# Fitting an antibody to a helix-turn-helix protein

The surface this antibody Fv covers, on a helix-turn-helix protein from Bacteroidales, consists of helices and a short connecting loop. Leucines and a valine form a nonpolar patch among charged side chains.

Target: MENLKESAELAAGKLDPKAEVVVICKMLKARRKDMGLNQKQFAELLGVKPEYISRIEAGKVDLQLSTLIRLSRGLKLQLVISPVEGV

Starting design: VH: QVQLVESGGGLIQPGGSLRLSCAVSGFTIEEYVMTWVRQAPGKGLEWVSVINILEMIDYADSVVGRFTISRDNSKNTLYLQMNSLRAEDTAVYYCASLGRSKKPLGAFLYWGQGTLVTVSS VL: DIQMTQSPSTLSASVGDRVTITCRASQSISSSLAWYQQKPGKAPKLLIYDASNLLSGVPSRFSGSGSGTEFTLTISSLQPDDFATYYCQQYYDIPLYTFGQGTKVDIK

Numbering runs sequentially along each chain. All structures and binding effects here are computed, not measured. Each variant is made from, and compared with, the baseline: the best design so far.

## Heavy CDR2 at the target's loop

Suppose we put methionine in place of heavy Ile53. Would that be an upgrade?

Result: No, a large predicted downgrade. Ile53 rests against target Leu46, and their backbones share a hydrogen bond. The variant cannot be placed reliably, so contacts cannot explain the loss.

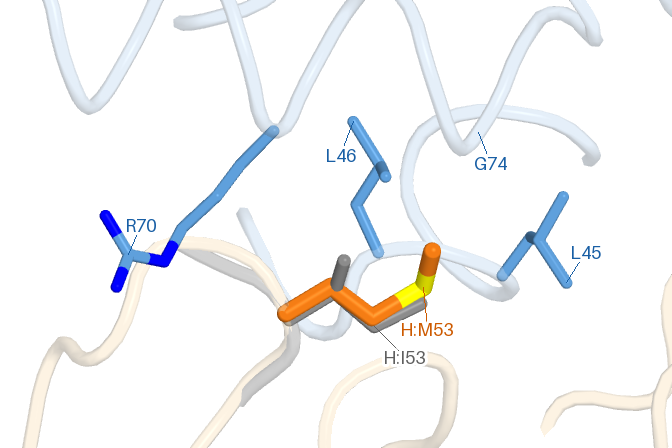
Heavy Ile53 (gray) to methionine (orange), overlaid on the baseline pose, with target Leu45, Leu46 and Arg70 (blue). In every panel, a dashed line is a polar contact in that particular model; a bond that most other predictions lack is treated as absent in the text.

Is the variant with alanine in place of heavy Asn52 a stronger binder?

Result: No, it is predicted to be far weaker. Asn52 lies against target Gly47 and hydrogen-bonds to its backbone. Alanine's side chain cannot make that bond, which may be why no convincing pose emerges.

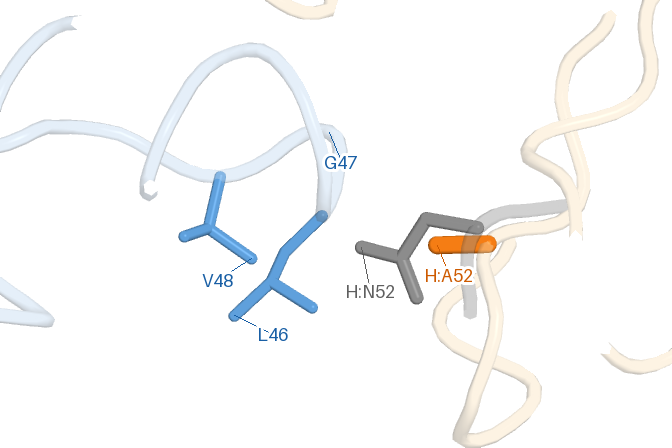
Heavy Asn52 to alanine, overlaid on the baseline pose, with target Leu46, Gly47 and Val48.

## The light chain and heavy CDR3

Does lysine in place of light Asp50 strengthen, weaken or preserve binding?

Result: It preserves it, by this estimate. Aspartate grazes target Lys40, while lysine grazes target Gln41, and heavy Leu105 gains contact with target Glu44. So glancing a position may tolerate either charge. The baseline stays.

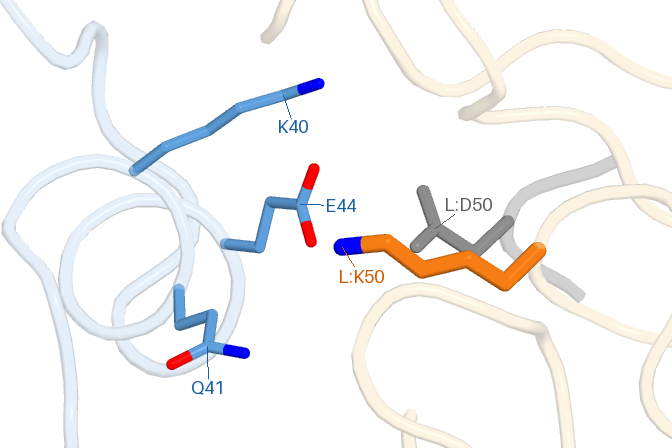
Light Asp50 to lysine, with target Lys40, Gln41 and Glu44.

Would binding be better or worse with glycine in place of heavy Pro104?

Result: Better, as modelled, and this becomes the baseline. Proline's packing against target Leu37 and Leu45 disappears, as does heavy Ile53's backbone bond. However, heavy Met56 now meets target Tyr52, and heavy Arg100 bonds to target Arg73's backbone. Glycine's flexibility may let the loops settle differently.

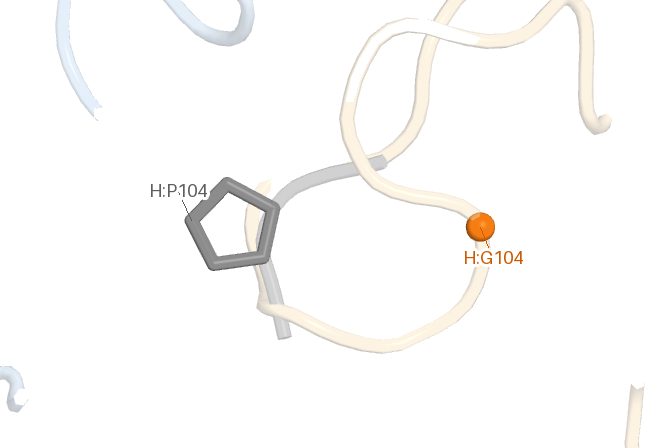
Heavy Pro104 to glycine, with the earlier binder overlaid on the new pose.

Does binding get worse or better with glutamate in place of heavy Arg100, aspartate in place of heavy Lys102 and valine in place of light Ile94?

Result: Worse, the prediction says. The heavy swaps lose hydrogen bonds to the backbones of target Arg73 and Gly36. The shorter valine still touches target Gly47 and Val48 but loses Glu44 and Lys49. Any of these losses could contribute.

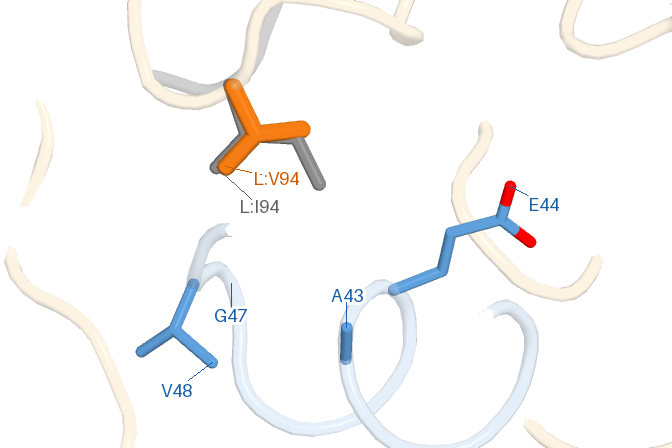
Light Ile94 to valine, with target Glu44, Gly47 and Val48.

Is it likely to hurt if we put leucine in place of heavy Gly99, aspartate in place of heavy Ser101 and histidine in place of light Tyr91?

Result: Yes, binding is expected to suffer. Both heavy positions lose their faint touch on target Leu45, and histidine trades tyrosine's packing on target Glu44 for a hydrogen bond. Heavy Ile53 regains its backbone bond, but heavy Arg100 and light Ser32 lose hydrogen bonds, perhaps outweighing the gains.

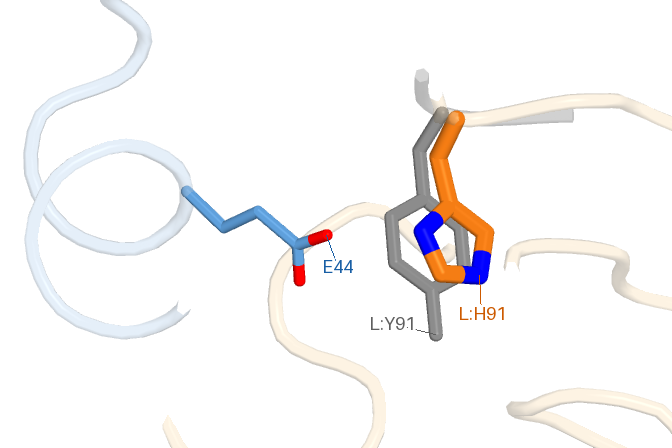
Light Tyr91 to histidine, with target Glu44.

## The target's arginines and leucines

Suppose we put tryptophan in place of heavy Glu55. Is that an upgrade?

Result: No, a predicted wash, so glutamate stays. Tryptophan still lies against target Arg70 but cannot form the salt bridge. New hydrogen bonds from the backbones of heavy Ile53 and Leu54, to target Leu46 and Arg70 respectively, may compensate.

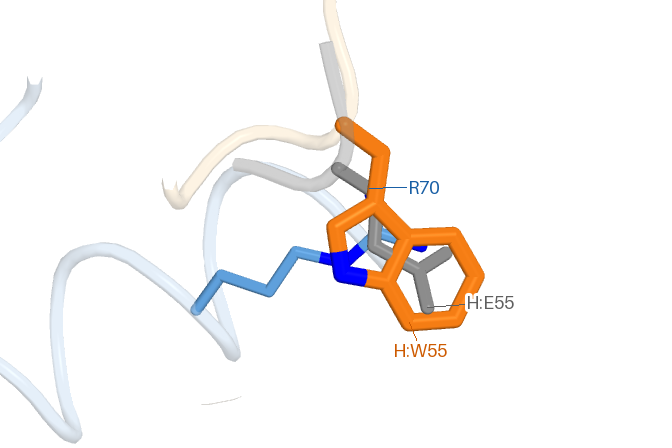
Heavy Glu55 to tryptophan, with target Arg70.

Is binding stronger with methionine in place of heavy Ile53, histidine in place of heavy Leu98 and glutamine in place of heavy Arg100?

Result: Yes, stronger by prediction, and all three swaps enter the baseline. Methionine spans target Leu45 and Leu46 and restores the backbone bond to Leu46. Histidine bonds to the backbone of target Glu44, a residue leucine only brushes, while glutamine gives up the bond to target Arg73. Methionine alone fares badly in the starting design, so its surroundings seem to matter, and no single swap earns the credit.

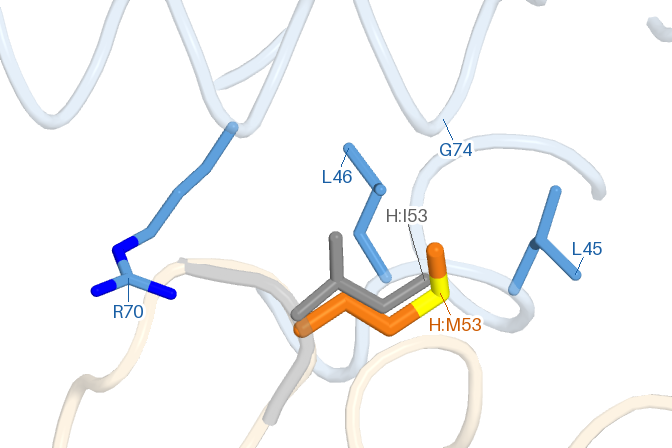
Heavy Ile53 to methionine, with target Leu45, Leu46, Arg70 and Gly74.

## Across the heavy and light loops

What is your estimate for asparagine in place of heavy Glu30, methionine in place of heavy Leu105 and histidine in place of light Tyr92?

Result: Computed binding weakens greatly, with no dependable pose. In the baseline, Glu30 forms a salt bridge with target Arg73, and Leu105 covers target Gln41, Glu44 and Leu45. Tyr92 has no lasting contact, making the heavy swaps likelier causes.

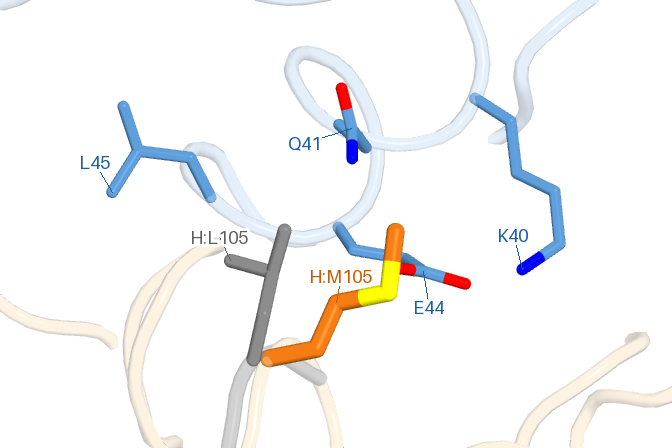
Heavy Leu105 to methionine, overlaid on the baseline pose, with target Gln41, Glu44 and Leu45.

Would the antibody bind better or worse with tryptophan in place of light Ser32 and asparagine in place of light Ile94?

Result: Far worse, as modelled. The pose changes: tryptophan meets target Lys26, Lys29 and Ala30, whereas serine skims Lys40 and Glu44. Asparagine loses isoleucine's hold on the target's loop. Added bulk, lost nonpolar contact or both could be responsible.

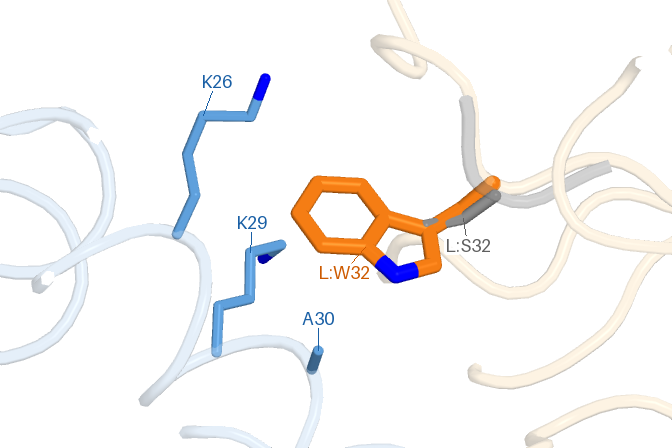
Light Ser32 to tryptophan, with the earlier binder overlaid on the new pose beside target Lys26, Lys29 and Ala30.

Which way does binding go with aspartate in place of heavy Asn52 and arginine in place of heavy Leu54?

Result: It is predicted to get much worse, and the pose is uncertain. Asn52 bonds to target Gly47, while Leu54 rests on target Arg70 and Leu71. Charges may be poorly accommodated here, particularly an arginine beside another arginine.

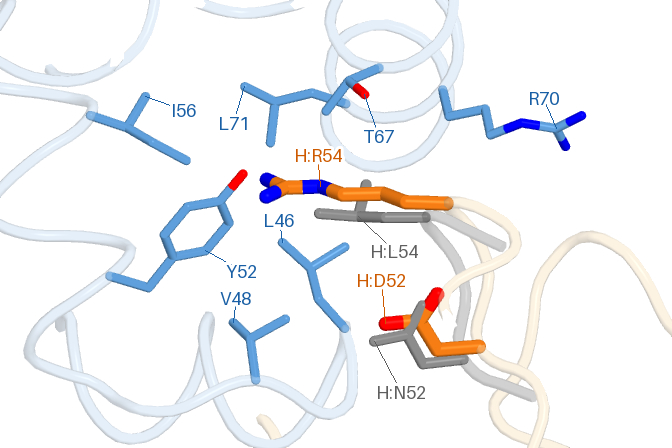
Heavy Leu54 to arginine and Asn52 to aspartate, overlaid on the baseline pose, with target Leu46, Arg70 and Leu71.

Would it hurt to put glutamate in place of heavy Leu54, lysine in place of heavy Leu105 and tyrosine in place of light Asp50?

Result: Yes, severely, by prediction. No trustworthy pose remains. Two leucines that sit against the target's helices become charged, and Asp50's salt bridge to target Lys40 is no longer possible. Their effects cannot be separated.

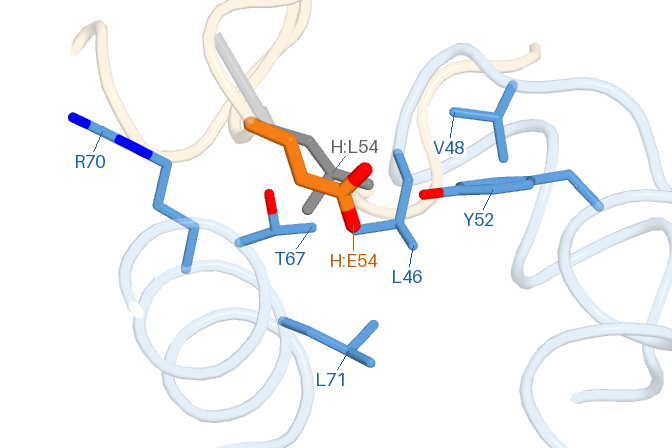
Heavy Leu54 to glutamate, overlaid on the baseline pose, with target Val48, Arg70 and Leu71.

## Around target Gly47

Suppose we put serine in place of heavy Asn52, phenylalanine in place of heavy Met53 and valine in place of heavy Gln100. An upgrade?

Result: No, a steep predicted downgrade. Serine touches target Gly47 without asparagine's hydrogen bond. Phenylalanine keeps target Leu46 but exchanges Leu45 for Arg73 and Gly74. Valine, like glutamine, only grazes target Leu45, which heavy Leu105 also releases. The missing bond and thinner packing may both matter.

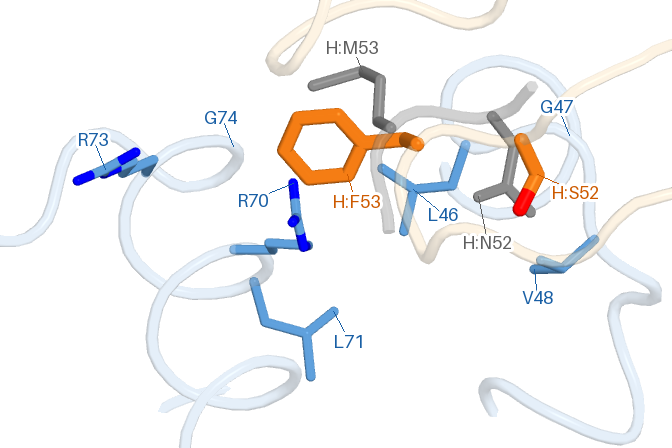
Heavy Met53 to phenylalanine and Asn52 to serine, with target Leu46, Gly47, Arg73 and Gly74.

Does arginine in place of light Ile94 make a stronger binder?

Result: No, a far weaker one, as computed. Arginine touches target Glu44 and Gly47 and bonds to Val48's backbone, but loses isoleucine's packing on Val48 and backbone bond to target Lys49. A long, positive side chain may fit poorly beside that valine and lysine.

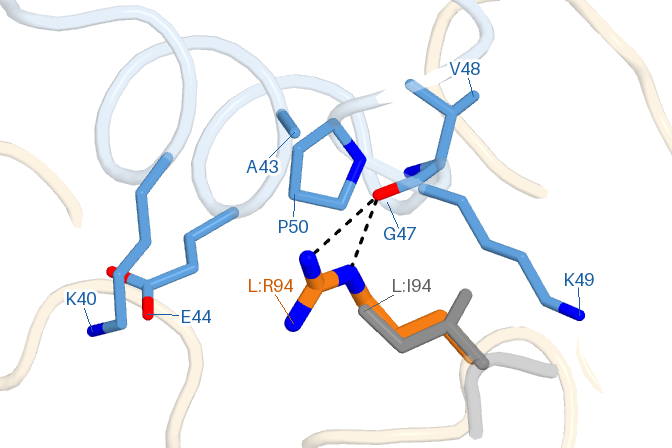
Light Ile94 to arginine, with target Glu44, Gly47, Val48 and Lys49.

## The loops over the target's helices

Do glycine in place of heavy Ser101 and alanine in place of heavy Leu109 strengthen, weaken or preserve binding?

Result: They strengthen it, by this estimate, and both join the baseline. Ser101 merely brushes target Leu37, and neither Leu109 nor the new residues keep any steady contact. The contacts do not explain the gain.

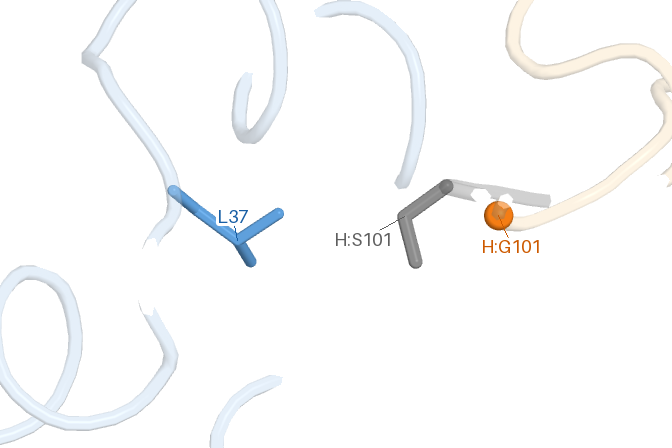
Heavy Ser101 to glycine, with target Leu37.

Is binding better or worse with tryptophan in place of heavy Glu30 and phenylalanine in place of heavy Leu54?

Result: Far worse, in the prediction. Tryptophan leans on target Arg73 without the salt bridge. Phenylalanine reaches target Val48, Tyr52 and Thr67 but leaves Arg70, while heavy Met53 loses target Leu45 and its backbone bond to Leu46. The larger rings may disturb the existing fit.

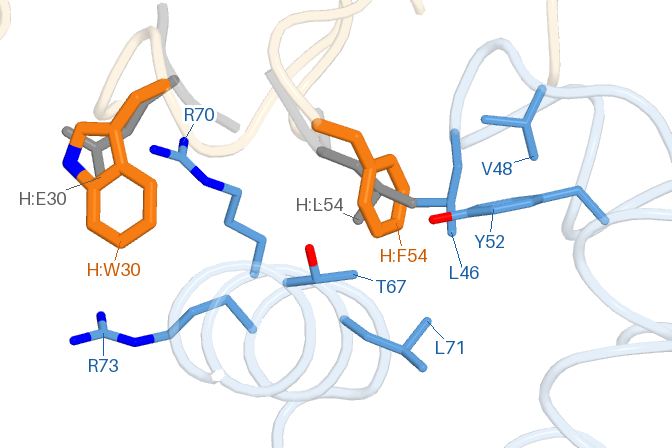
Heavy Leu54 to phenylalanine and Glu30 to tryptophan, with target Val48, Tyr52, Leu71 and Arg73.

Does binding worsen or improve with leucine in place of heavy Met53 and tyrosine in place of heavy Gln100?

Result: It is expected to worsen. Leucine retains target Leu46 and the backbone bond but misses Leu45, and heavy Val33 loses target Leu46. Tyrosine contacts target Leu45 as glutamine does, so leucine's shorter reach may contribute.

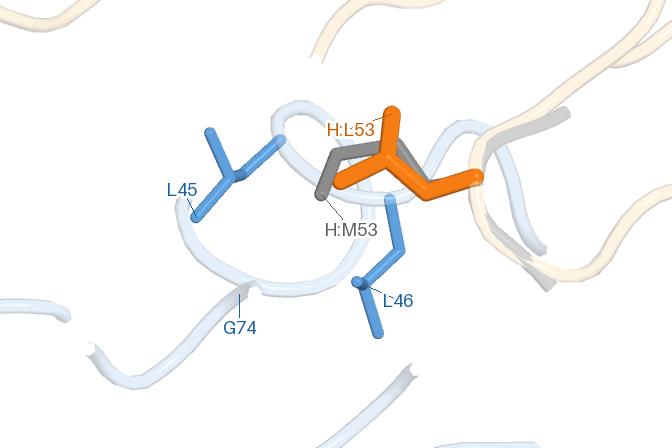
Heavy Met53 to leucine, with target Leu45, Leu46 and Gly74.

Is the interaction hurt by valine in place of heavy Met53, threonine in place of heavy Leu105 and tyrosine in place of light Ile94?

Result: Yes, the predicted loss is large. All three positions leave their partners as the antibody shifts: valine meets target Met35, threonine target Asp34, and tyrosine target Gly36 and Asn38. Together, the original nonpolar side chains probably help position the antibody.

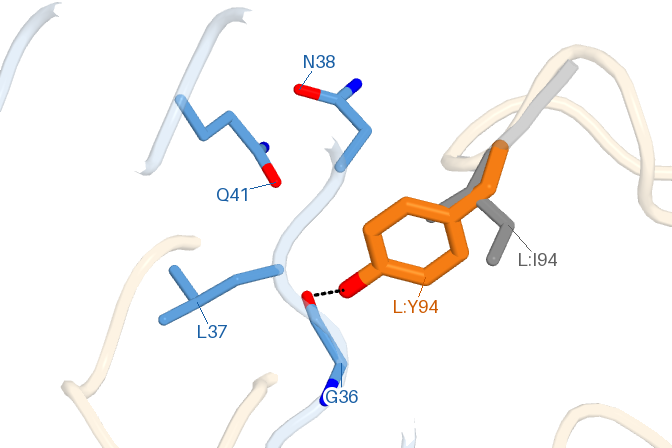
Light Ile94 to tyrosine, with the earlier binder overlaid on the new pose beside target Gly36 and Asn38.

## The whole interface

The best design carries heavy Met53, His98, Gln100, Gly101, Gly104 and Ala109, with the light chain unchanged. It is predicted to bind far better than the start, with moderate confidence in its interface.

Final design: VH: QVQLVESGGGLIQPGGSLRLSCAVSGFTIEEYVMTWVRQAPGKGLEWVSVINMLEMIDYADSVVGRFTISRDNSKNTLYLQMNSLRAEDTAVYYCASHGQGKKGLGAFAYWGQGTLVTVSS VL: DIQMTQSPSTLSASVGDRVTITCRASQSISSSLAWYQQKPGKAPKLLIYDASNLLSGVPSRFSGSGSGTEFTLTISSLQPDDFATYYCQQYYDIPLYTFGQGTKVDIK

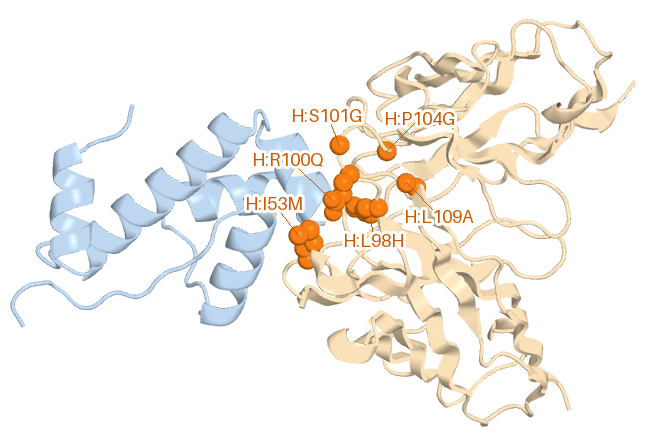
The final complex, with the target pale blue, the binder pale orange and changed side chains as orange spheres.

What does this target want? The predictions favor nonpolar side chains on its leucines and loop: heavy Met53 across target Leu45 and Leu46, heavy Leu54 against target Leu71, heavy Leu105 beside target Leu45, and light Ile94 on target Val48. Methionine is favored only in the company of heavy CDR3 swaps.

Around these, they favor heavy Asn52's amide bonding to target Gly47, and retain heavy His98's bond to target Glu44 and acidic heavy Glu30 opposite target Arg73. Heavy Glu55 and light Asp50 appear more replaceable. Heavy CDR3 benefits from glycine at 104 and from small residues at 101 and 109 together.

The predictions discourage alanine at heavy 52 and arginine at light 94. Less directly, through combined swaps, they also discourage charge or aromatic bulk at heavy 54, polar residues at heavy 105, and losing the acid at heavy 30.